# Substitutions in a minibinder against a YkgJ family cysteine cluster protein

Target sequence: MVDTSSIKQDPTIGSALCQSCGLCCTGVACSVTVVSPSQDKAFSDLFADSIIVSDDHGDNSQKTWINQPCPAFAGNCSVYESRPVDCRTFRCALLEKLLAGAVDPESAKSIVDSILSALDKLAAQYNAEYKQFLSRDEIFPVLKRLHRDAVDKASQTAFWEAYPEYLSVRYLIEKHFDK

Starting binder sequence: NLEGLSPEERADVEQAEELLDELYEYFEKTDNRPRPFGGPRPPGEPSLPEIMEAMSEQRDRIDPNLDDPSTQALLRPVREIRRADREANGEEEQ

Here is the predicted structure of the unmutated complex.
């Protein structure tokens, strides 16, 4: 395997955290994965059925992406070493703090594990209610839609009664992952 | 269902409901971003921590012993935030 030391700043710590985290790939911290048609051809060919192309009316630029959850992620990224350029160059705020030494590895892992645990609970709650088998990697975009469909106070109250951990996830993402 | 609440208790419940509506609007605006890291938050839009701080203050005013199921449903997600924040920081309750 080619050594990528030129793009690697602290690969052992950052790589360990990110490979199984999935929060930027599964609709939790982000909603899409940006794909470059010219630079990510192998990825695009592999997941062609998931690729969305749209024109931005404001600047005429063409946007190409995948709606999350990313089809390459199921507990880990199946194409981690050959991820799209955007995935390889992106660093969330938690990763940046870890690499800068502003948060220690155990604290960063605790934050990630707390969110993953909440996602497991949300999936279990949803699966029991709707007789489904969604994993923690699949649940959050579904709950985003369910919450968006809760258009009055009664349905909002019912949503929060059933899925209070949805707020916990949104809070922890905003606090620790957003720049 | 606000039956049996004092005027002050009803006002507190209504204010808590308004904060949850604001939270709903916040999530709706942020759910369409390609990445949460793509730029500064739009001017005038409160951050989720700002909303949660206001809800935490409102929670302290609502009597947790109220039997109204709608009031308790409003308190549950706020309490879950506090618990999750302690777990994420490794803090022990008490």
């Amino acid at each position: 395997m080619v050594d990528t030391s030129s793009i690697k700043q602290d690969p052992t710590i950052g790589s360990a955290l990110c490979q199984s985290c999935g929060l930027c790939c599964t609709g939790v911290a982000c909603s899409v994965t940006v794909v470059s048609p010219s630079q990510d051809k192998a990825f695009s060919d592999l997941f062609a059925d998931s690729i969305i192309v749209s024109d931005d009316h404001g600047d005429n630029s063409q946007k190409t992406w995948i709606n999350q959850p990313c089809p390459a992620f199921a507990g880990n990224c199946s194409v981690y070493e050959s991820r799209p350029v955007d995935c390889r160059t992106f660093r969330c705020a938690l990763l940046e703090k870890l690499l800068a030494g502003a948060v220690d590895p155990e604290s960063a892992k605790s934050i990630v594990d707390s969110i993953l645990s909440a996602l497991d609970k949300l999936a279990a709650q949803y699966n029991a209610e709707y007789k489904q088998f969604l994993s923690r990697d699949e649940i959050f975009p579904v709950l985003k839609r369910l919450h968006r469909d809760a258009v009055d106070k009664a349905s909002q109250t019912a949503f929060w009664e059933a899925y209070p951990e949805y707020l916990s996830v949104r809070y922890l993402i905003e606090k620790h992952f957003d720049k | 269902n606000l039956e049996g609440l004092s005027p002050e208790e009803r006002a507190d419940v209504e204010q808590a409901e308004e904060l949850l509506d604001e939270l709903y609007e916040y999530f709706e605006k942020t759910d369409n971003r390609p990445r949460p890291f793509g730029g500064p938050r739009p001017p005038g839009e409160p951050s989720l921590p700002e909303i949660m701080e206001a809800m935490s203050e409102q929670r302290d005013r609502i009597d947790p012993n109220l039997d109204d199921p709608s009031t308790q449903a409003l308190l549950r997600p706020v309490r879950e935030i506090r618990r999750a924040d302690r777990e994420a920081n490794g803090e022990e309750e008490q």

All structures and effects on binding were computational predictions, not measurements.

## The helices and the loop after helix 1

The first variant, carrying binder substitutions Y26D, F37I and A84G, ranked far worse than the starting design, which remained the incumbent. Tyr26 in helix 1 had hydrogen-bonded to target Glu174, and loop residue Phe37 had nestled among target residues including Cys24, Cys30 and Phe90. Ala84 in helix 3 had made only glancing contact. The variant could not be placed reliably, leaving the cause open.

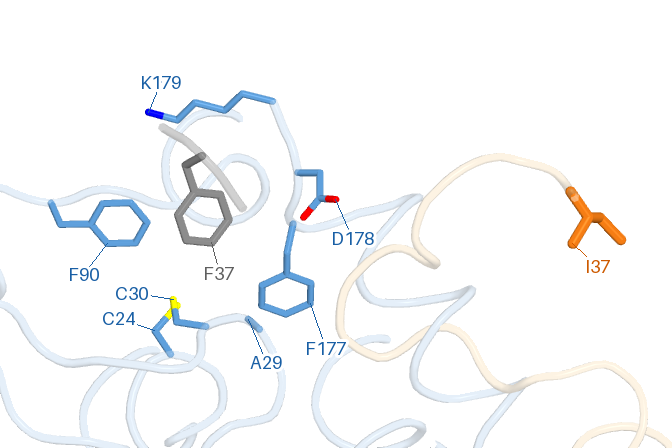
F37I overlaid on the incumbent's pose, with the old side chain gray, the new one orange and target residues, including Cys24, Cys30 and Phe90, blue. The close-ups each come from a single predicted structure, whose polar contacts are dashed; the description keeps to bonds found in a majority of the models.

L23N with A88L also ranked far worse, and its binding mode was uncertain. Leu23 in helix 1 had rested against target Leu167, and Ala88 in helix 3 against target Ile111. Polar asparagine may have suited the leucine contact poorly.

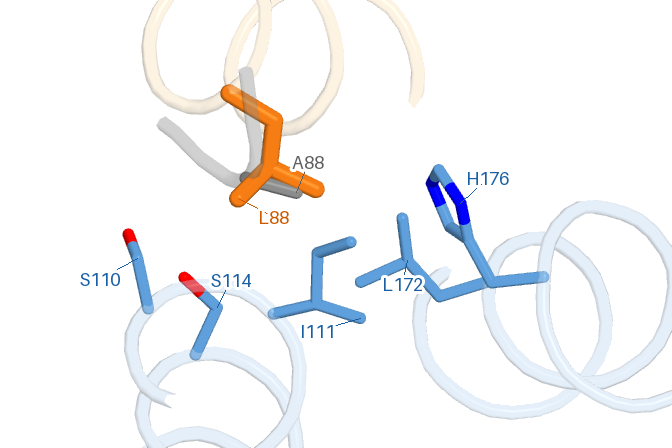
A88L beside target Ser110, Ile111 and Leu172.

Combining Y24G, Y26F and F27Y in helix 1 gave a worse rank, with no dependable pose. The first two substitutions removed hydroxyls from residues that had hydrogen-bonded to the target's Arg148 backbone and Glu174. The third added one to a ring lodged among target His147, Trp160, Leu167 and Arg170.

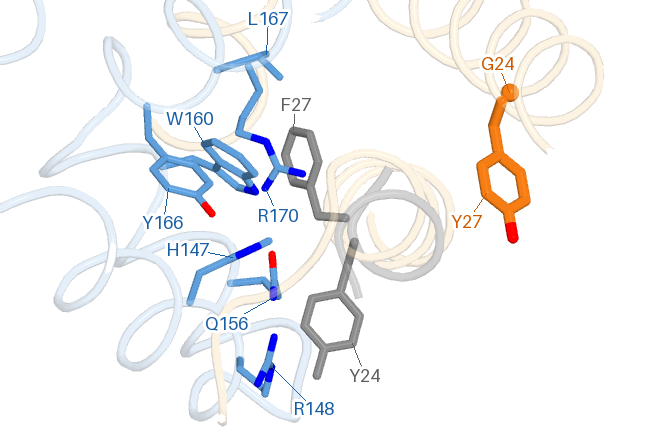
F27Y and Y24G overlaid on the incumbent's pose near target His147, Arg148 and Trp160.

The F27G and V78P variant ranked far worse and lacked a reliable placement. Glycine removed that same ring, while proline may have distorted helix 3, although Val78 had made no lasting target contact.

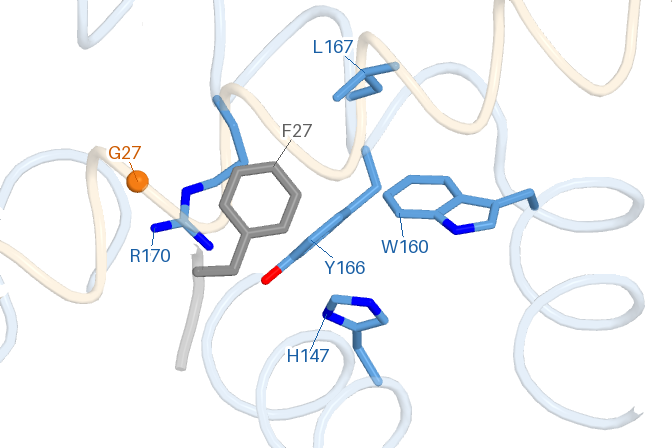
F27G overlaid on the incumbent's pose near target Trp160 and Leu167.

D21N, Y24I and P49S left the rank essentially unchanged and were not retained. Ile24 still met target Gln156 but lost tyrosine's bond to the target's Arg148 backbone, suggesting that bond was dispensable. Ser49 in helix 2 only grazed target Glu174, where proline had packed, and binder position 21 remained peripheral.

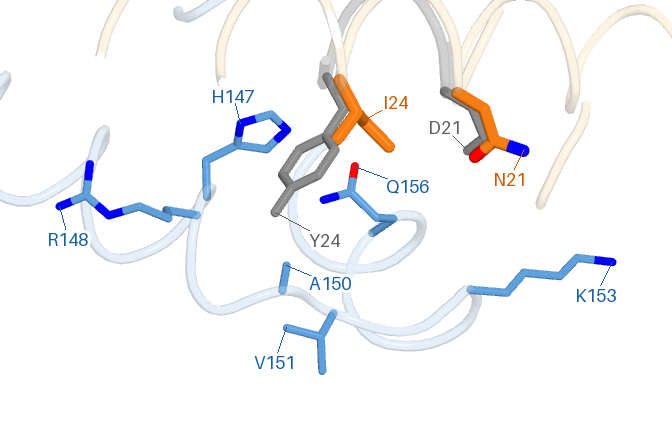
Y24I and D21N near target Arg148, Lys153 and Gln156.

## Around target Arg170 and Tyr171

L48D paired with R83Q ranked far worse. Leu48 in helix 2 had lain against target Arg170 and Tyr171, and Arg83 in helix 3 near the similarly charged target Lys121. No clear pose emerged, but replacing a nonpolar contact with a carboxylate may have outweighed any relief of repulsion.

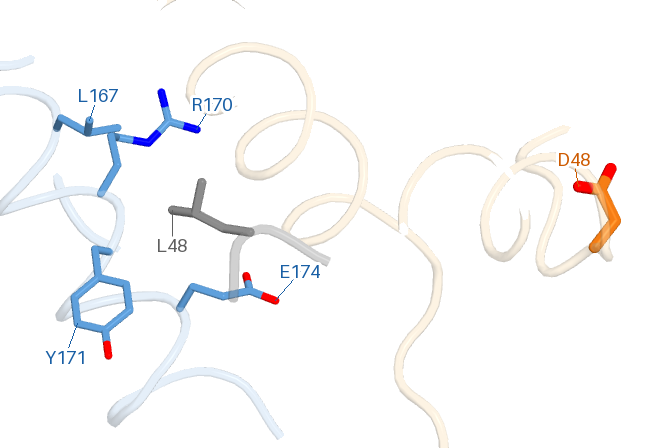
L48D overlaid on the incumbent's pose near target Arg170 and Tyr171.

R41I with L48V likewise ranked far worse, its placement unresolved. Isoleucine could not reproduce the salt bridge from loop residue Arg41 to target Glu174, and valine may have been too short to replace Leu48.

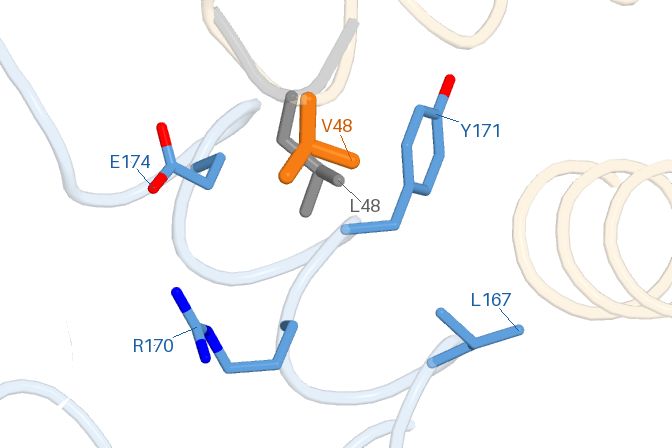
L48V beside target Arg170, Tyr171 and Glu174.

Together, L23E, D31N and R76I produced a far worse rank and no trustworthy pose. They put a charge where Leu23 had met target Leu167, neutralized the loop's salt-bridge partner for target Arg170, and removed a hydrogen-bond donor to the target's Glu161 backbone. Any of these could have contributed.

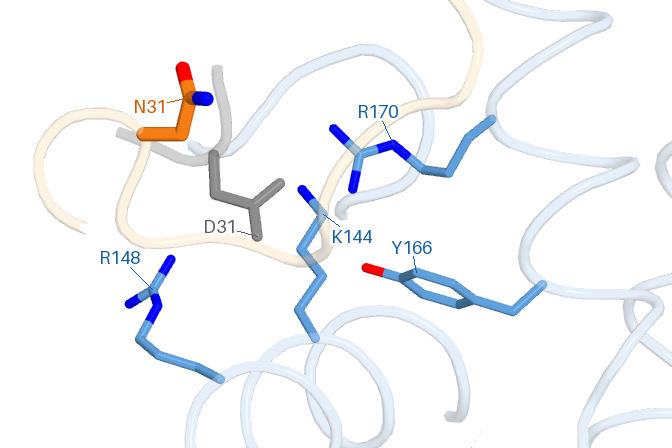
D31N overlaid on the incumbent's pose near target Lys144 and Arg170.

The variant with F27W and A84L ranked worse. Trp27 kept phenylalanine's partners, and Leu84 still only brushed the target. Elsewhere, binder Glu17, Thr30 and Pro77 lost interactions with target Lys153, Arg170 and Trp160, respectively, suggesting that the added bulk shifted the fit.

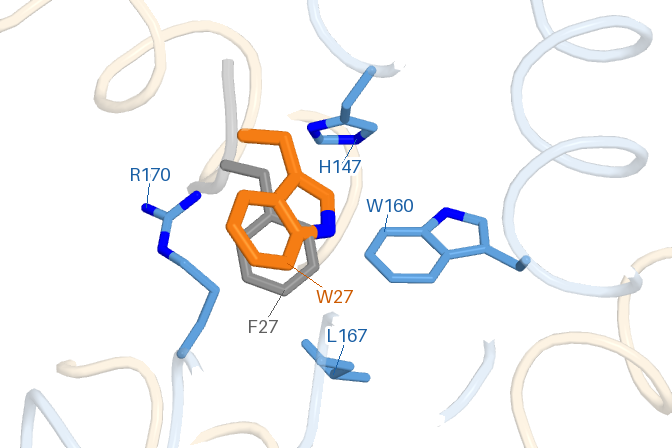
F27W among target His147, Trp160 and Arg170, with the incumbent overlaid on the new pose.

With R41K, L48K and A88T, the binder ranked far worse and had no well-defined pose. Lys41 preserved the charge but not the shape of the arginine facing target Glu174, and Thr88 added bulk where alanine had met target Ile111. Lys48 again replaced the nonpolar leucine, a plausible but unisolated cause.

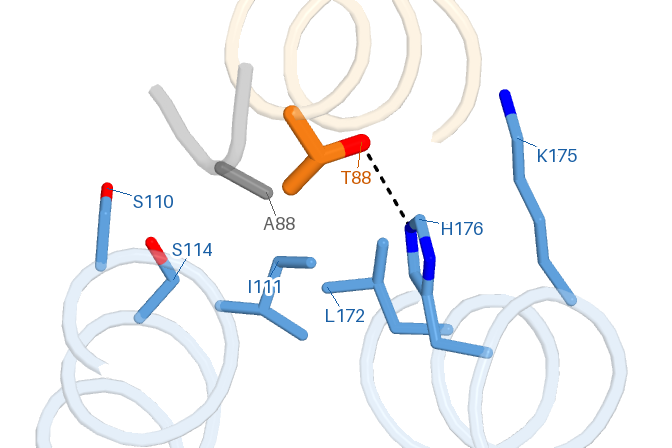
A88T near target Ser110, Ile111 and Leu172.

F27M, D31V and A84I also ranked far worse. Both the aromatic ring and the carboxylate that had engaged target Arg170 were gone, and binder position 84 was bulkier. The modelled complex was too uncertain to separate these effects.

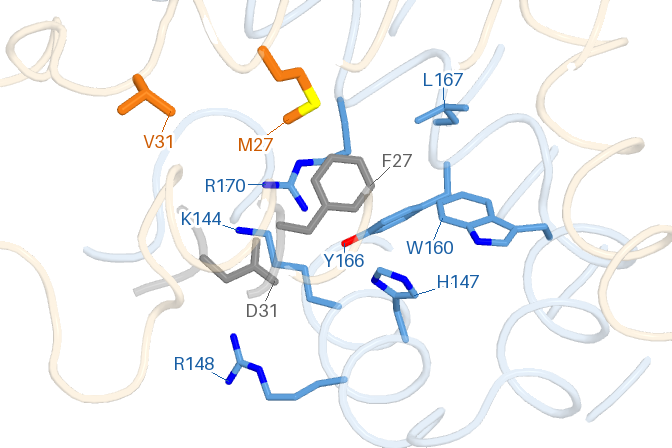
F27M and D31V overlaid on the incumbent's pose near target Lys144, Trp160 and Arg170.

## The target's cysteine-rich patch and binder helix 3

The combination of F37R, I81T and A88L ranked far better and became the incumbent. Like phenylalanine, Arg37 lay against target Cys30 and Phe90, but it added a salt bridge to target Asp86 and hydrogen bonds to the target's Thr33 and Cys24 backbone. Its long stem and charged tip appeared to suit this partly polar site. Thr81 kept isoleucine's contact with target Tyr171 and gained hydrogen bonding to target Ser168. Leu88 reached target Ser114 and Leu172 but lost a backbone bond to target Ser110. No substitution could be credited alone.

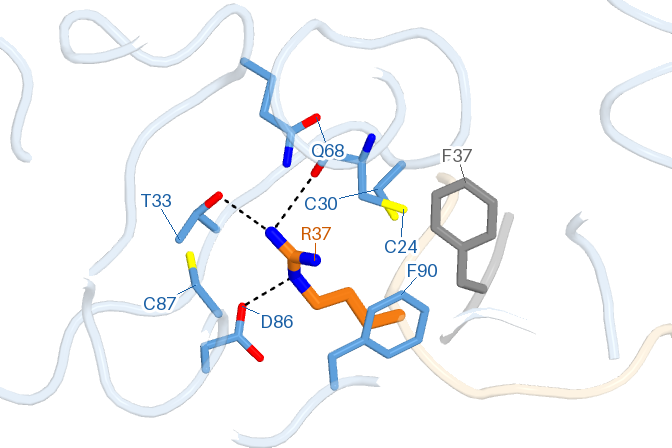
F37R among target Cys24, Thr33, Asp86 and Phe90, with the earlier binder overlaid on the new pose.

Adding R61K, L88A and N89D gave a better rank, and all were carried forward. Asp89 in helix 3 formed a salt bridge with target Lys175, which asparagine had only skimmed, possibly explaining the gain. Restoring Ala88 gave up leucine's packing, suggesting it had been inessential. Position 61 in helix 2 had no persistent target contact before or after.

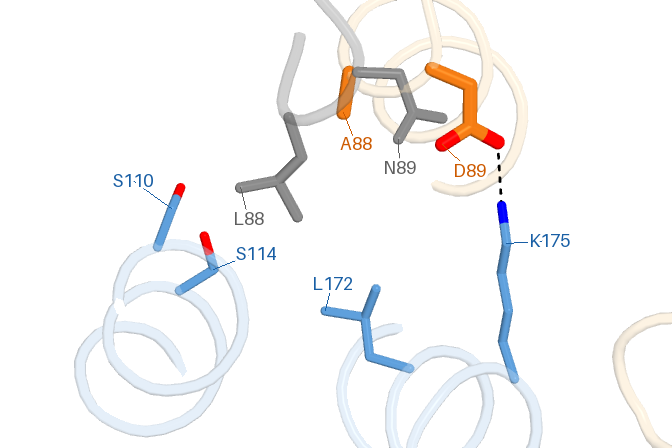
L88A and N89D near target Ser114, Leu172 and Lys175.

## The target's Trp160 surface and the binder's flanking contacts

A73V with P77I ranked better, making this variant the incumbent. In helix 3, Val73 extended alanine's contact with target Thr157 to Trp160 and Glu161. Ile77 kept proline's contacts with target Pro164 and Leu167 and also reached Trp160, as did binder Leu23. The larger nonpolar side chains probably covered this surface more fully, and removing proline may have steadied the helix.

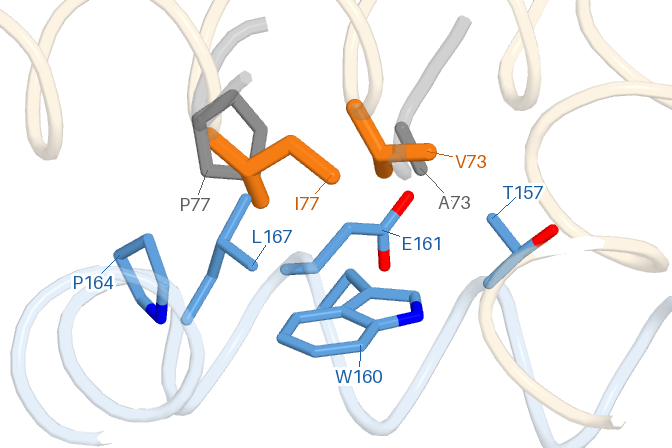
P77I and A73V beside target Thr157, Trp160 and Pro164.

F27Y and R37E together ranked worse. Tyr27 lost phenylalanine's contacts with target Tyr166 and Leu167. Glu37 gave up arginine's entire network and merely brushed target Asp178, consistent with repulsion from target Asp86. Nearby, binder Arg35 lost hydrogen bonds to target Ala29 and Ser31.

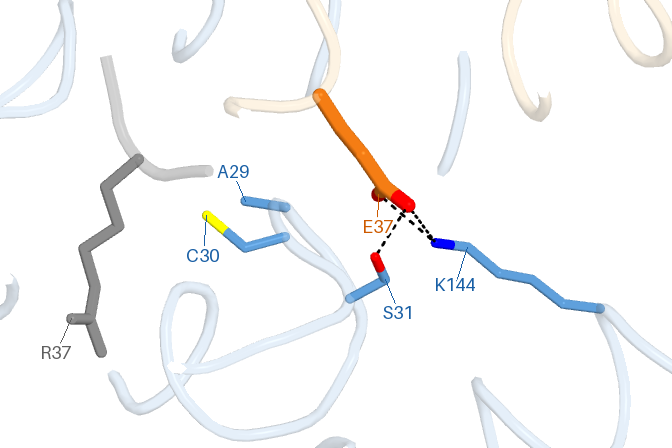
R37E with target Ala29, Cys30 and Ser31, the incumbent overlaid on the new pose.

The variant bearing L23D, E87N and D89E ranked far worse and adopted a different pose. Leu23 had contacted target Trp160 and Leu167, whereas Asp23 lay against target Val34. Binder positions 87 and 89 went from marginal contacts to none that persisted. A charge facing the hydrophobic surface plausibly drove the rearrangement.

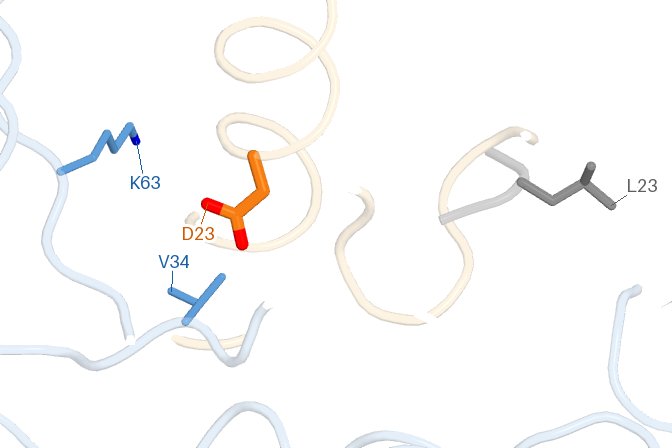
L23D near target Val34 and Lys63, with the incumbent overlaid on the new pose.

## The interface as a whole

The best design carried F37R, R61K, A73V, P77I, I81T and N89D. It ranked far better than the start, and its interface was predicted with confidence.

Final binder sequence: NLEGLSPEERADVEQAEELLDELYEYFEKTDNRPRPRGGPRPPGEPSLPEIMEAMSEQRDKIDPNLDDPSTQVLLRIVRETRRADREADGEEEQ

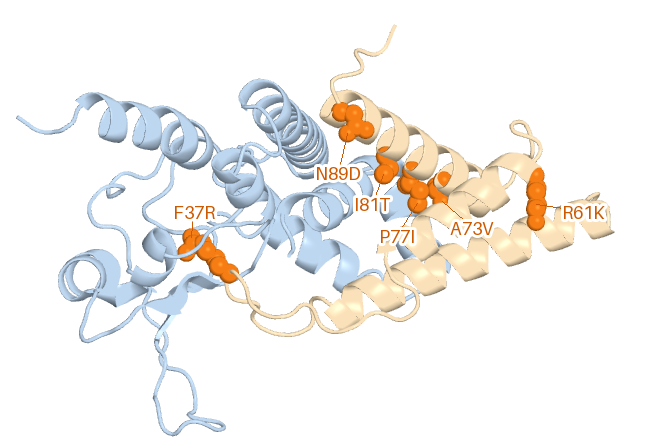
The final complex, with the target pale blue, the binder pale orange and side chains differing from the start as orange spheres.

The predictions favored a nonpolar core, with binder Leu23, Phe27, Val73 and Ile77 around target Trp160 and Leu167, and binder Leu48 against target Arg170 and Tyr171. Around it they favored matched polar groups: binder Arg37 with target Asp86, binder Asp31 with target Arg170, binder Tyr26 and Arg41 with target Glu174, and binder Thr81 with target Ser168. An acidic residue near target Lys175 also appeared useful, although binder Asp85 rather than Asp89 held that salt bridge in the final model.

The predictions disfavored variants with polar residues at binder position 23, charged or shorter residues at 48, an acid at 37, or any tested replacement of Phe27, Asp31 or Arg41. Because substitutions always came in groups, these preferences for individual positions remained inferences.